User: The target is a Mor transcription activator domain-containing protein from Acetobacter.

Target sequence, whose residues carry no prefix: MTISAPHTISWLVDAVGDDVALQFLESCAGQRLTVPMKADGSRLASLYGEDVARAICARHGGLHWFVPTCKSWRVAHYARMGMTVNEMAQRAGITFQGVHALLKSGGGRPPRERSVDPRQPDLF

Starting antibody Fv, numbered sequentially along its heavy (H:) and light (L:) chains: VH: DVQLVESGGGLVQPGGSRKLSCAASGFTFSSYYMHWVRQAPEKGLEWVAYITHDGSLKYYADTVKGRFTISRDNPKNTLFLQMTSLRSEDTAMYYCARKPVSGSTVVRGMDVWGAGTTVTVSS VL: DIQLTQSPASLAVSLGQRVTISCRASESLTLFGFNFLQWYQQKPGQPPKLLIYAASNLESGVPARFSGSGSGTDFSLNIHPVEEDDIAMYFCQQNLNDPLTFGGGTKLEIK

A model of the two together, with the target as the first chain:
């Protein structure tokens, strides 16, 4: 079963894979980053690695970027990893009930890629 | 060979304390969640606690919360269960078991178990 | 707490027959399409041995005559054909919600 990344992060997943993208989101989800024009020698590269920094700079170089939260995608991966609901909740930064709410809204399926207006970040 | 060996069991008085150890070998210990599961004589299996691969999260059965502490020393490939305020109901064979961290599409179970160590709580 | 109810509690069958052991959960064990249900075998004097993980996945080294199925609240372990080596207790186990819980067990004997 493939867990599809939302388009807001799929470009990063394509560049570095699910696990590295997930680790990045666990550090930065919901934050605003000031993205340098180039990755080489940047603080971004020193914090998150060269491959992550290159992908981010290629997409958002020279801009402020509001890192998406991707809670549904993250919880689906935590479920794939066999985490309990309490562990999923702790890692995603949501409540036990929030995990179940994602189940209800997604019909119990892994999240699918959806169109999202990049000017209006996800309020969840 | 992948192996888990429990030790530290024995006879203990009610209210007493005991620390169990589980020595791991033949695999990368820090890549696995670790569990304690117990089995009272002539009874079924009861999960006691688990600890994540890096030790960052710990979870306990309600029957042992506040009395038992799970911990791990990854450099020494050792899992621990510190038991305090022991009761007769804690008398059981105690097993340690590993659970893989899944890198694929499926939930995993406890795939390797130790032979167990017996704790007997008796006045 | 998620309770797991196994049936039957015990059974005796002839060699070569098919056995089906049921495990019913008090809540769904299916989340995001993943099944949080395992099956274990335990022979006298031995620790449990993992047979099936995620409801239907056969653990490496387990004979193909074992299989698992189900989703939601209803799960089954199937053994066909039953061999003498299969005399044991069988437990289902969920790892979706704390506390993790096991079923009460099913004792399999050969007639």
């Amino acid at each position: 079963m493939t867990i599809s990344a939302p388009h807001t992060i799929s470009w990063l997943v394509d560049a570095v894979g699910d696990d590295v993208a997930l680790q990045f989101l666990e550090s930065c989800a919901g934050q605003r980053l000031t993205v340098p024009m180039k990755a080489d020698g940047s603080r971004l590269a020193s914090l998150y690695g060269e491959d992550v920094a290159r992908a981010i700079c290629a997409r958002h170089g020279g801009l402020h970027w509001f890192v998406p939260t991707c809670k549904s995608w993250r919880v689906a991966h935590y479920a794939r990893m066999g985490m309990t609901v309490n562990e999923m909740a702790q890692r995603a930064g949501i409540t036990f009930q929030g995990v179940h709410a994602l189940l209800k809204s997604g019909g119990g399926r892994p999240p699918r890629e959806r169109s999202v207006d990049p000017r209006q970040p996800d309020l969840f | 060979d992948v192996q888990l060996v429990e030790s530290g069991g024995g006879l203990v008085q009610p209210g007493g304390s005991r620390k169990l150890s589980c020595a791991a070998s033949g695999f990368t210990f820090s890549s696995y969640y670790m569990h304690w599961v117990r089995q009272a004589p002539e009874k079924g299996l009861e999960w006691v606690a688990y600890i994540t691969h890096d030790g960052s999260l710990k979870y306990y059965a309600d029957t042992v919360k506040g009395r038992f502490t799970i911990s791990r020393d990854n450099p020494k490939n050792t899992l621990f269960l510190q038991m305090t305020s022991l009761r007769s109901e804690d008398t059981a064979m105690y097993y340690c078991a590993r659970k893989p961290v899944s890198g694929s599409t499926v939930v995993r179970g406890m795939d390797v178990w130790g032979a167990g160590t017996t704790v007997t709580v008796s006045s | 707490d998620i309770q797991l109810t196994q049936s039957p509690a015990s059974l005796a069958v002839s060699l070569g027959q098919r056995v089906t052991i049921s495990c019913r959960a008090s809540e769904s064990l299916t989340l995001f399409g993943f099944n949080f249900l395992q099956w274990y075998q335990q022979k006298p004097g031995q620790p449990p041995k993992l047979l099936i993980y995620a409801a239907s996945n056969l653990e490496s080294g387990v004979p193909a005559r074992f299989s698992g199925s189900g989703s939601g609240t209803d799960f089954s372990l199937n053994i066909h054909p039953v061999e003498e080596d299969d005399i044991a207790m069988y437990f289902c186990q969920q790892n979706l919600n704390d506390p993790l819980t096991f079923g009460g067990g099913t004792k399999l004997e050969i007639k």

Reply: All structures and binding effects here come from computational prediction, not laboratory measurement.

User: Do H:S56Q and L:L96W together strengthen the binder's hold on the target?

Reply: No, predicted binding weakens, so the starting design stays. Originally, L:L96 in CDR-L3 rests against V85 and shares a backbone hydrogen bond with it, while H:S56 in CDR-H2 has no stable contact. The variant cannot be placed reliably, and neither mutation can be singled out.

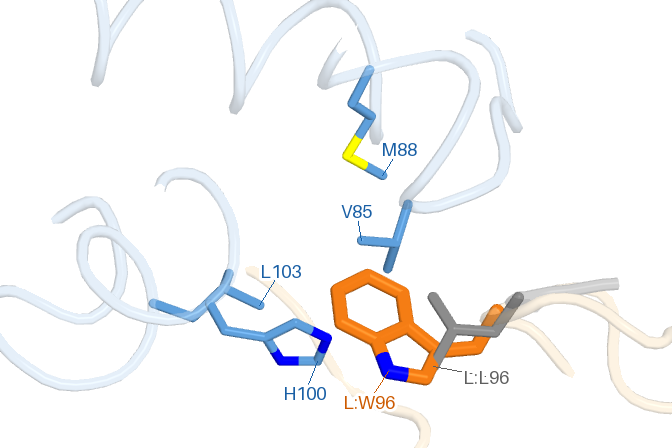
L:L96W near V85, M88, H100 and L103, with the old side chain gray, the new one orange and target residues blue. Each close-up shows one of several predicted models, with close polar atoms joined by dashes; the text counts only contacts that most of the models share.

User: What would you expect L:L96R alone to do to binding strength?

Reply: Probably strengthen it, making this the best design so far. Arginine keeps the backbone bond to V85 but gives up leucine's packing. Elsewhere, H:Y33 and H:L57 reach R91, while some contacts with M81, N86 and M88 disappear. The benefit may come from that rearrangement, since arginine adds no contact itself.

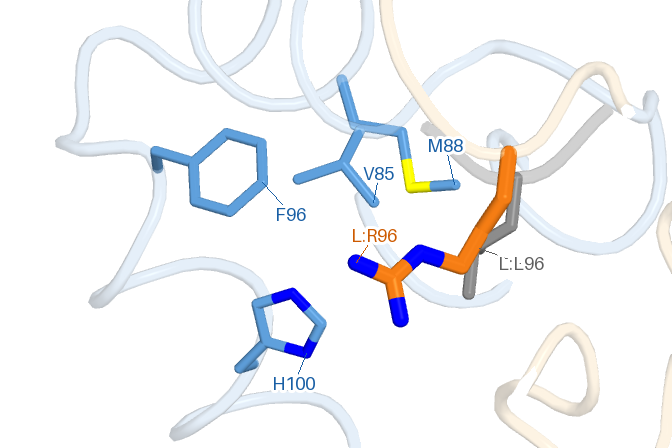
L:L96R near V85, M88, F96 and H100.

User: Is adding L:N95Q and L:D98N likely to gain or lose affinity?

Reply: Likely to gain it, and both mutations are carried forward. L:N95 only grazes the G82–T84 loop, whereas the longer glutamine hydrogen-bonds to the G82 backbone. L:N98 retains aspartate's contacts with N86 and adds packing and a hydrogen bond with T84. Neutral amides plausibly suit this loop, though the credit cannot be divided.

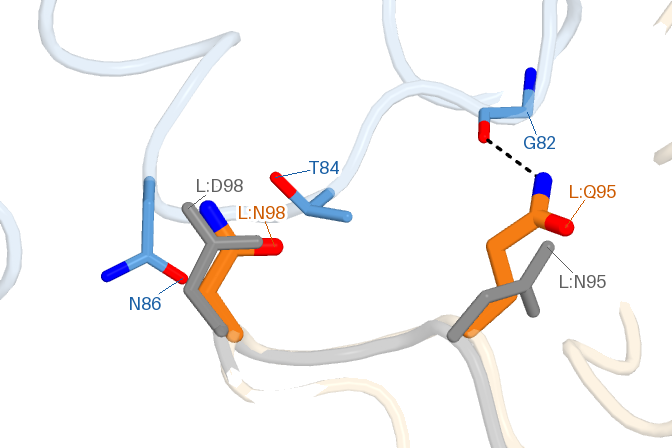
L:D98N and L:N95Q with G82, T84 and N86.

User: Would you expect H:Y59N to destabilise the complex?

Reply: Yes, the prediction is much worse, so it is dropped. In CDR-H2, H:Y59 lies against E87 and hydrogen-bonds to Q90. Asparagine, probably too short, does neither. H:Y33 and H:L57 also lose R91, so the cost may extend along this target helix.

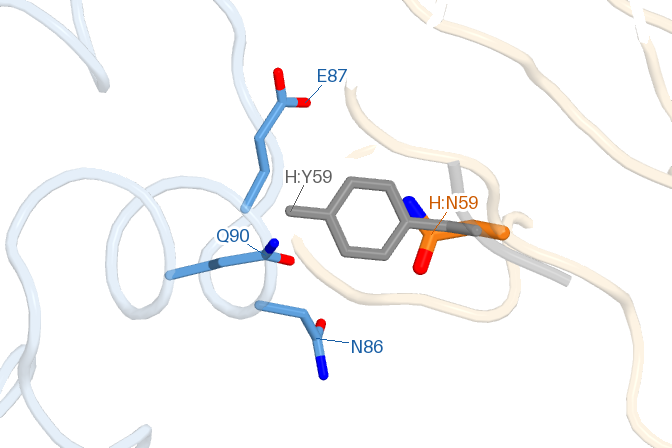
H:Y59N near N86, E87 and Q90.

User: Does the L:L31I variant outperform the best design so far?

Reply: No, it is predicted to underperform and is set aside. Both residues touch L103 from CDR-L1, but L:N98 loses its hydrogen bond to T84. Branching closer to the backbone may subtly alter how the light chain sits.

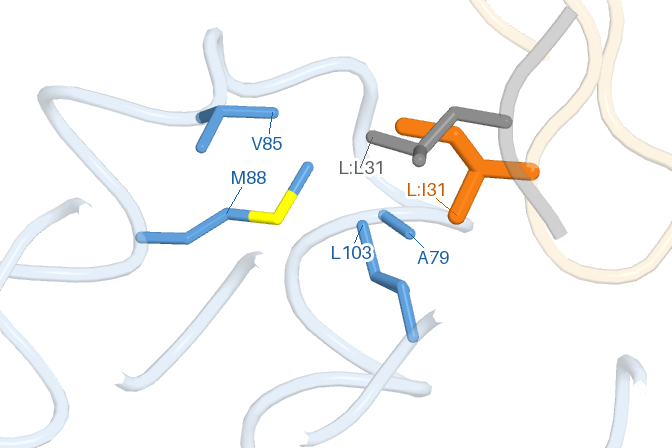
L:L31I near A79, V85, M88 and L103.

User: Were the binder to carry H:Y50I, how would it fare?

Reply: Likely far worse, so the tyrosine stays. From CDR-H2 it packs against T84 and hydrogen-bonds to both T84 and E87. Isoleucine has no polar group and makes no lasting contact, which may be costly in this design.

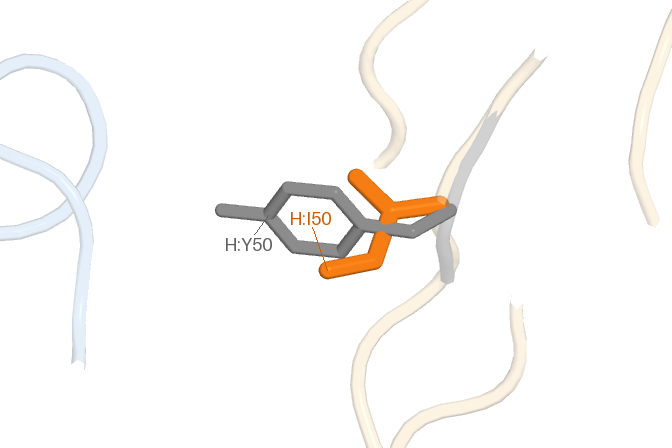
H:Y50I, with the old binder overlaid on the new pose and no target residue close enough to draw.

User: Do H:S104E and H:V106W strengthen the hold on the target?

Reply: No, modelled binding is much weaker, and both are rejected. In CDR-H3, the H:S104 backbone hydrogen-bonds to R80, which H:V106 just brushes. Added charge or bulk might disrupt this loop, but the variant's placement is too uncertain to tell.

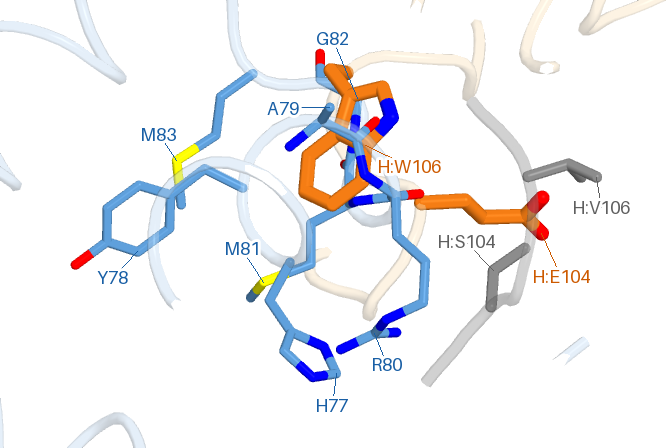
H:V106W and H:S104E overlaid on the earlier pose, beside target residues H77 to M83.

User: What should L:L31V with L:N97W do to binding?

Reply: Probably weaken it greatly, so neither is kept. Valine still touches L103, and tryptophan in CDR-L3 keeps asparagine's contact with F96 while adding V85. These contacts don't explain the drop. Valine branches like the earlier isoleucine, but either mutation could be responsible.

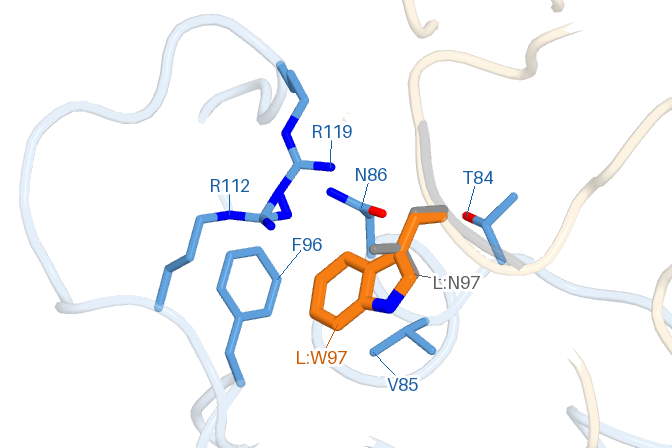
L:N97W near T84, V85, N86, F96, R112 and R119, with the old binder overlaid on the new pose.

User: Assess whether L:Q95T gains or loses affinity.

Reply: Likely neither, and glutamine stays. The shorter threonine loses the bond to the G82 backbone and only skims M83 and T84. That bond therefore seems dispensable, hinting that L:D98N mattered more in their shared step.

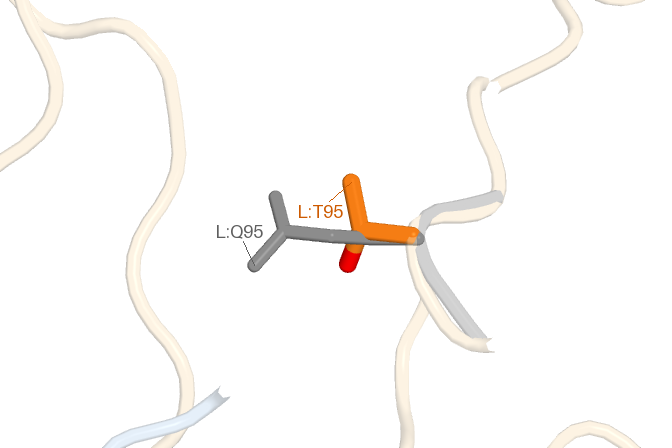
L:Q95T, with the old binder overlaid on the new pose and no target residue within drawing range.

User: Would H:V101L destabilise the complex?

Reply: No, stability likely stays the same, and valine is retained. This CDR-H3 residue only grazes M81, and leucine finds no steady partner, so there is apparently little to lose.

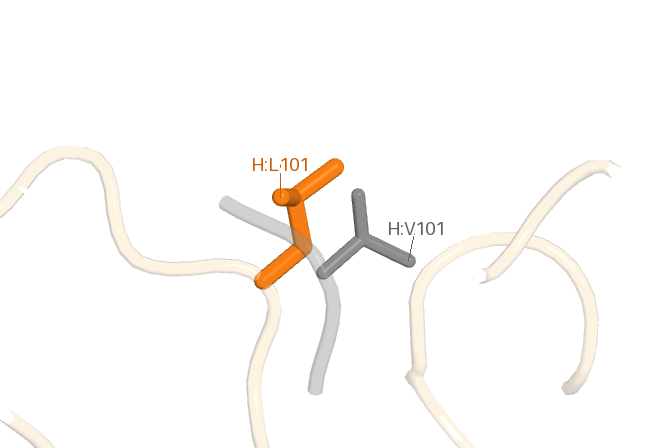
H:V101L, with no target residue near enough to show.

User: Is it fair to say L:F32Y outperforms the best design so far?

Reply: No, it is predicted to be on par and is not adopted. In CDR-L1, L:F32 nestles against I3, A76, L103, G107 and P111. Tyrosine keeps all but G107, and its hydroxyl gains no hydrogen bond on this largely nonpolar patch.

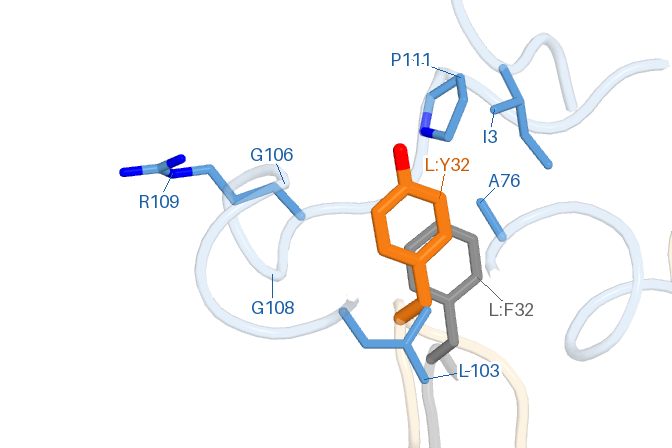
L:F32Y among I3, A76, L103, G106, G108, R109 and P111.

User: How would the binder fare with L:F32L?

Reply: Likely on par, so phenylalanine remains. Leucine holds only A76 and L103, suggesting that hydrophobic contact with these helical residues is enough without an aromatic ring.

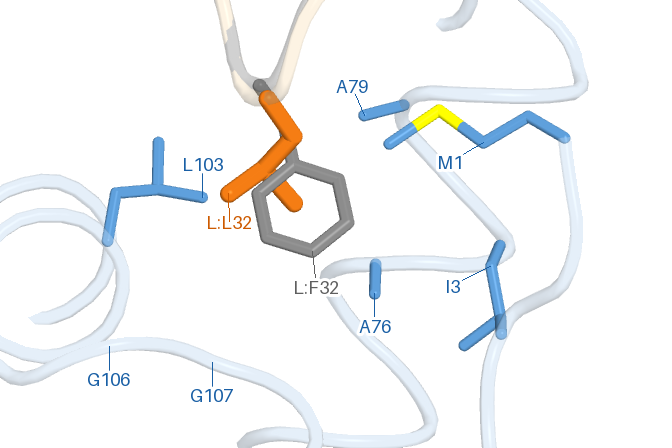
L:F32L among M1, I3, A76, A79, L103, G106 and G107.

User: Does H:G103F strengthen the binder's hold?

Reply: Yes, predicted binding strengthens, giving a new best design so far. Glycine in CDR-H3 scarcely reaches D19, whereas phenylalanine packs against D19, L22, M81 and D122, and its backbone hydrogen-bonds to R80. The pose shifts: H:T105 replaces H:S104 in bonding to R80, H:V106 packs against R80, and H:V101 meets M83. The ring probably covers nonpolar surface that glycine left unused.

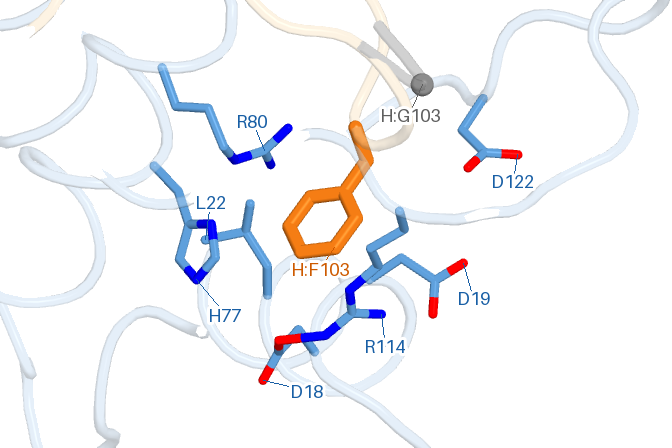
H:G103F near D18, D19, L22, H77, R80, R114 and D122, with the old binder overlaid on the new pose.

User: What would you expect from H:Y50R?

Reply: Probably weaker binding, so it is discarded. Arginine trades tyrosine's hydrogen bonds and T84 packing for a salt bridge with E87. H:K99 gains a bond to the G82 backbone, while H:V101 loses M83. Pairing charges apparently does not make up for the altered fit.

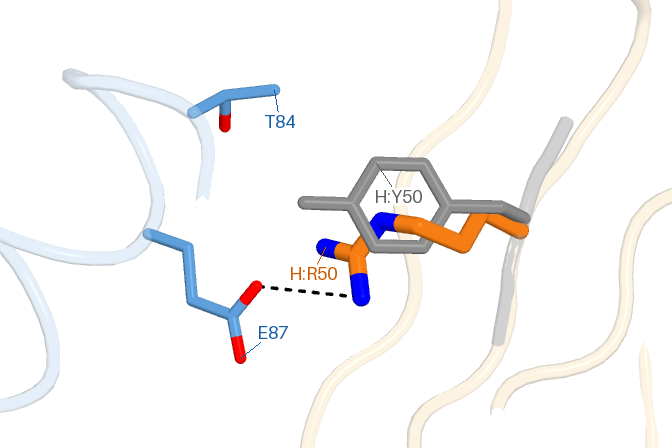
H:Y50R with T84 and E87.

User: Are H:Y59D and L:R96K together likely to gain or lose affinity?

Reply: Likely neither, and the pair is not kept. Lysine preserves the backbone bond to V85. Aspartate loses E87 and Q90, and H:Y50 lets go of T84. The contacts don't explain why this is tolerated when H:Y59N was not, though the repositioned CDR-H3 or the lysine might compensate.

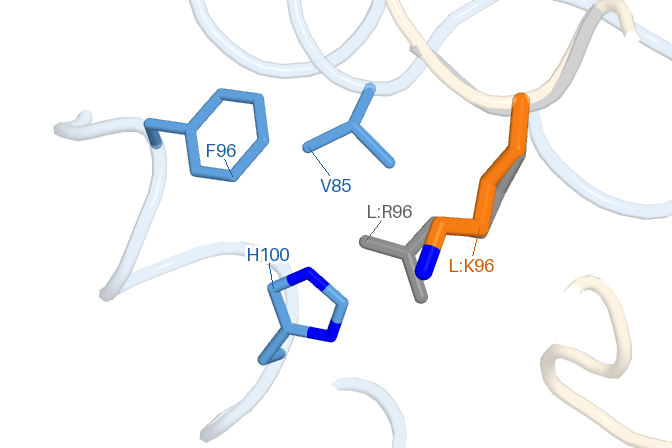
L:R96K near V85, F96 and H100.

User: Would H:Y50D with L:N97T destabilise the complex?

Reply: No, modelled stability holds, and the best design so far stands. Aspartate gives up T84 and E87, while threonine keeps asparagine's contact with F96. New contacts, from H:Y59 to N86 and from L:F32 and L:F34 to M1, may offset the loss. Tyrosine at H:50 is thus not always required.

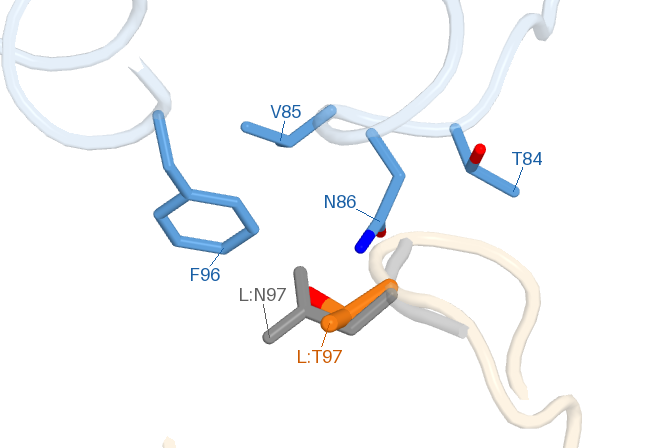
L:N97T near T84, V85, N86 and F96.

User: Does H:Y59R with L:N97V outperform the best design so far?

Reply: No, it is predicted to do far worse and is dropped. The original residues contact E87 and Q90, and F96, respectively, but the variant has no dependable pose. Both positions tolerated other replacements, and the cause cannot be assigned to either mutation.

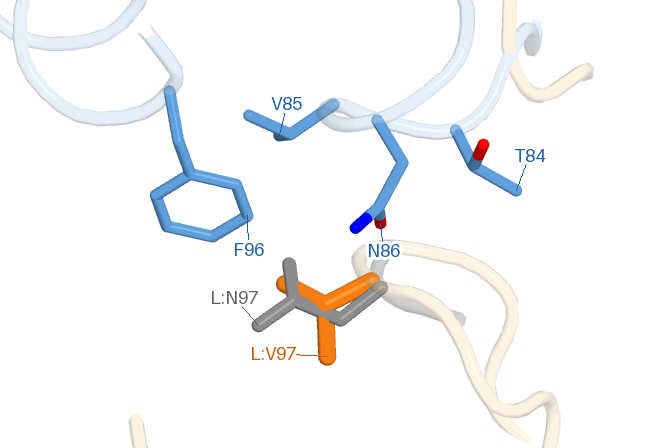
L:N97V overlaid on the earlier pose, near T84, V85, N86 and F96.

User: Which design is best overall?

Reply: The one carrying H:G103F, L:N95Q, L:L96R and L:D98N. It is predicted to bind far better than the start, with a confidently modelled interface.

Its sequence is: VH: DVQLVESGGGLVQPGGSRKLSCAASGFTFSSYYMHWVRQAPEKGLEWVAYITHDGSLKYYADTVKGRFTISRDNPKNTLFLQMTSLRSEDTAMYYCARKPVSFSTVVRGMDVWGAGTTVTVSS VL: DIQLTQSPASLAVSLGQRVTISCRASESLTLFGFNFLQWYQQKPGQPPKLLIYAASNLESGVPARFSGSGSGTDFSLNIHPVEEDDIAMYFCQQQRNNPLTFGGGTKLEIK

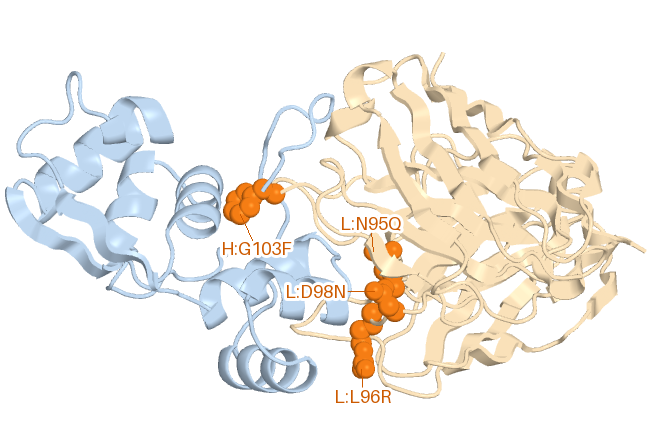
The final complex, with the target pale blue, the binder pale orange and side chains that differ from the start as orange spheres.

User: What does this target want from a binder?

Reply: The predictions favor a large hydrophobic side chain at H:103, against L22 and M81, with the CDR-H3 backbone bonding to R80. They favor tyrosines at H:33, H:50 and H:59 around E87, although the latter two can be replaced in some paired mutations once H:F103 is present.

On the light chain, they favor leucine at L:31 against L103, a hydrophobic residue at L:32 and a long basic residue at L:96, whose backbone bonds to V85. Asparagine at L:98 appears to suit T84 and N86, while L:95 seems more forgiving.

They argue against isoleucine at L:31, isoleucine or arginine at H:50, and asparagine at H:59. Tryptophan at L:96, L:97 or H:106 is also suspect, though each appears only alongside another mutation.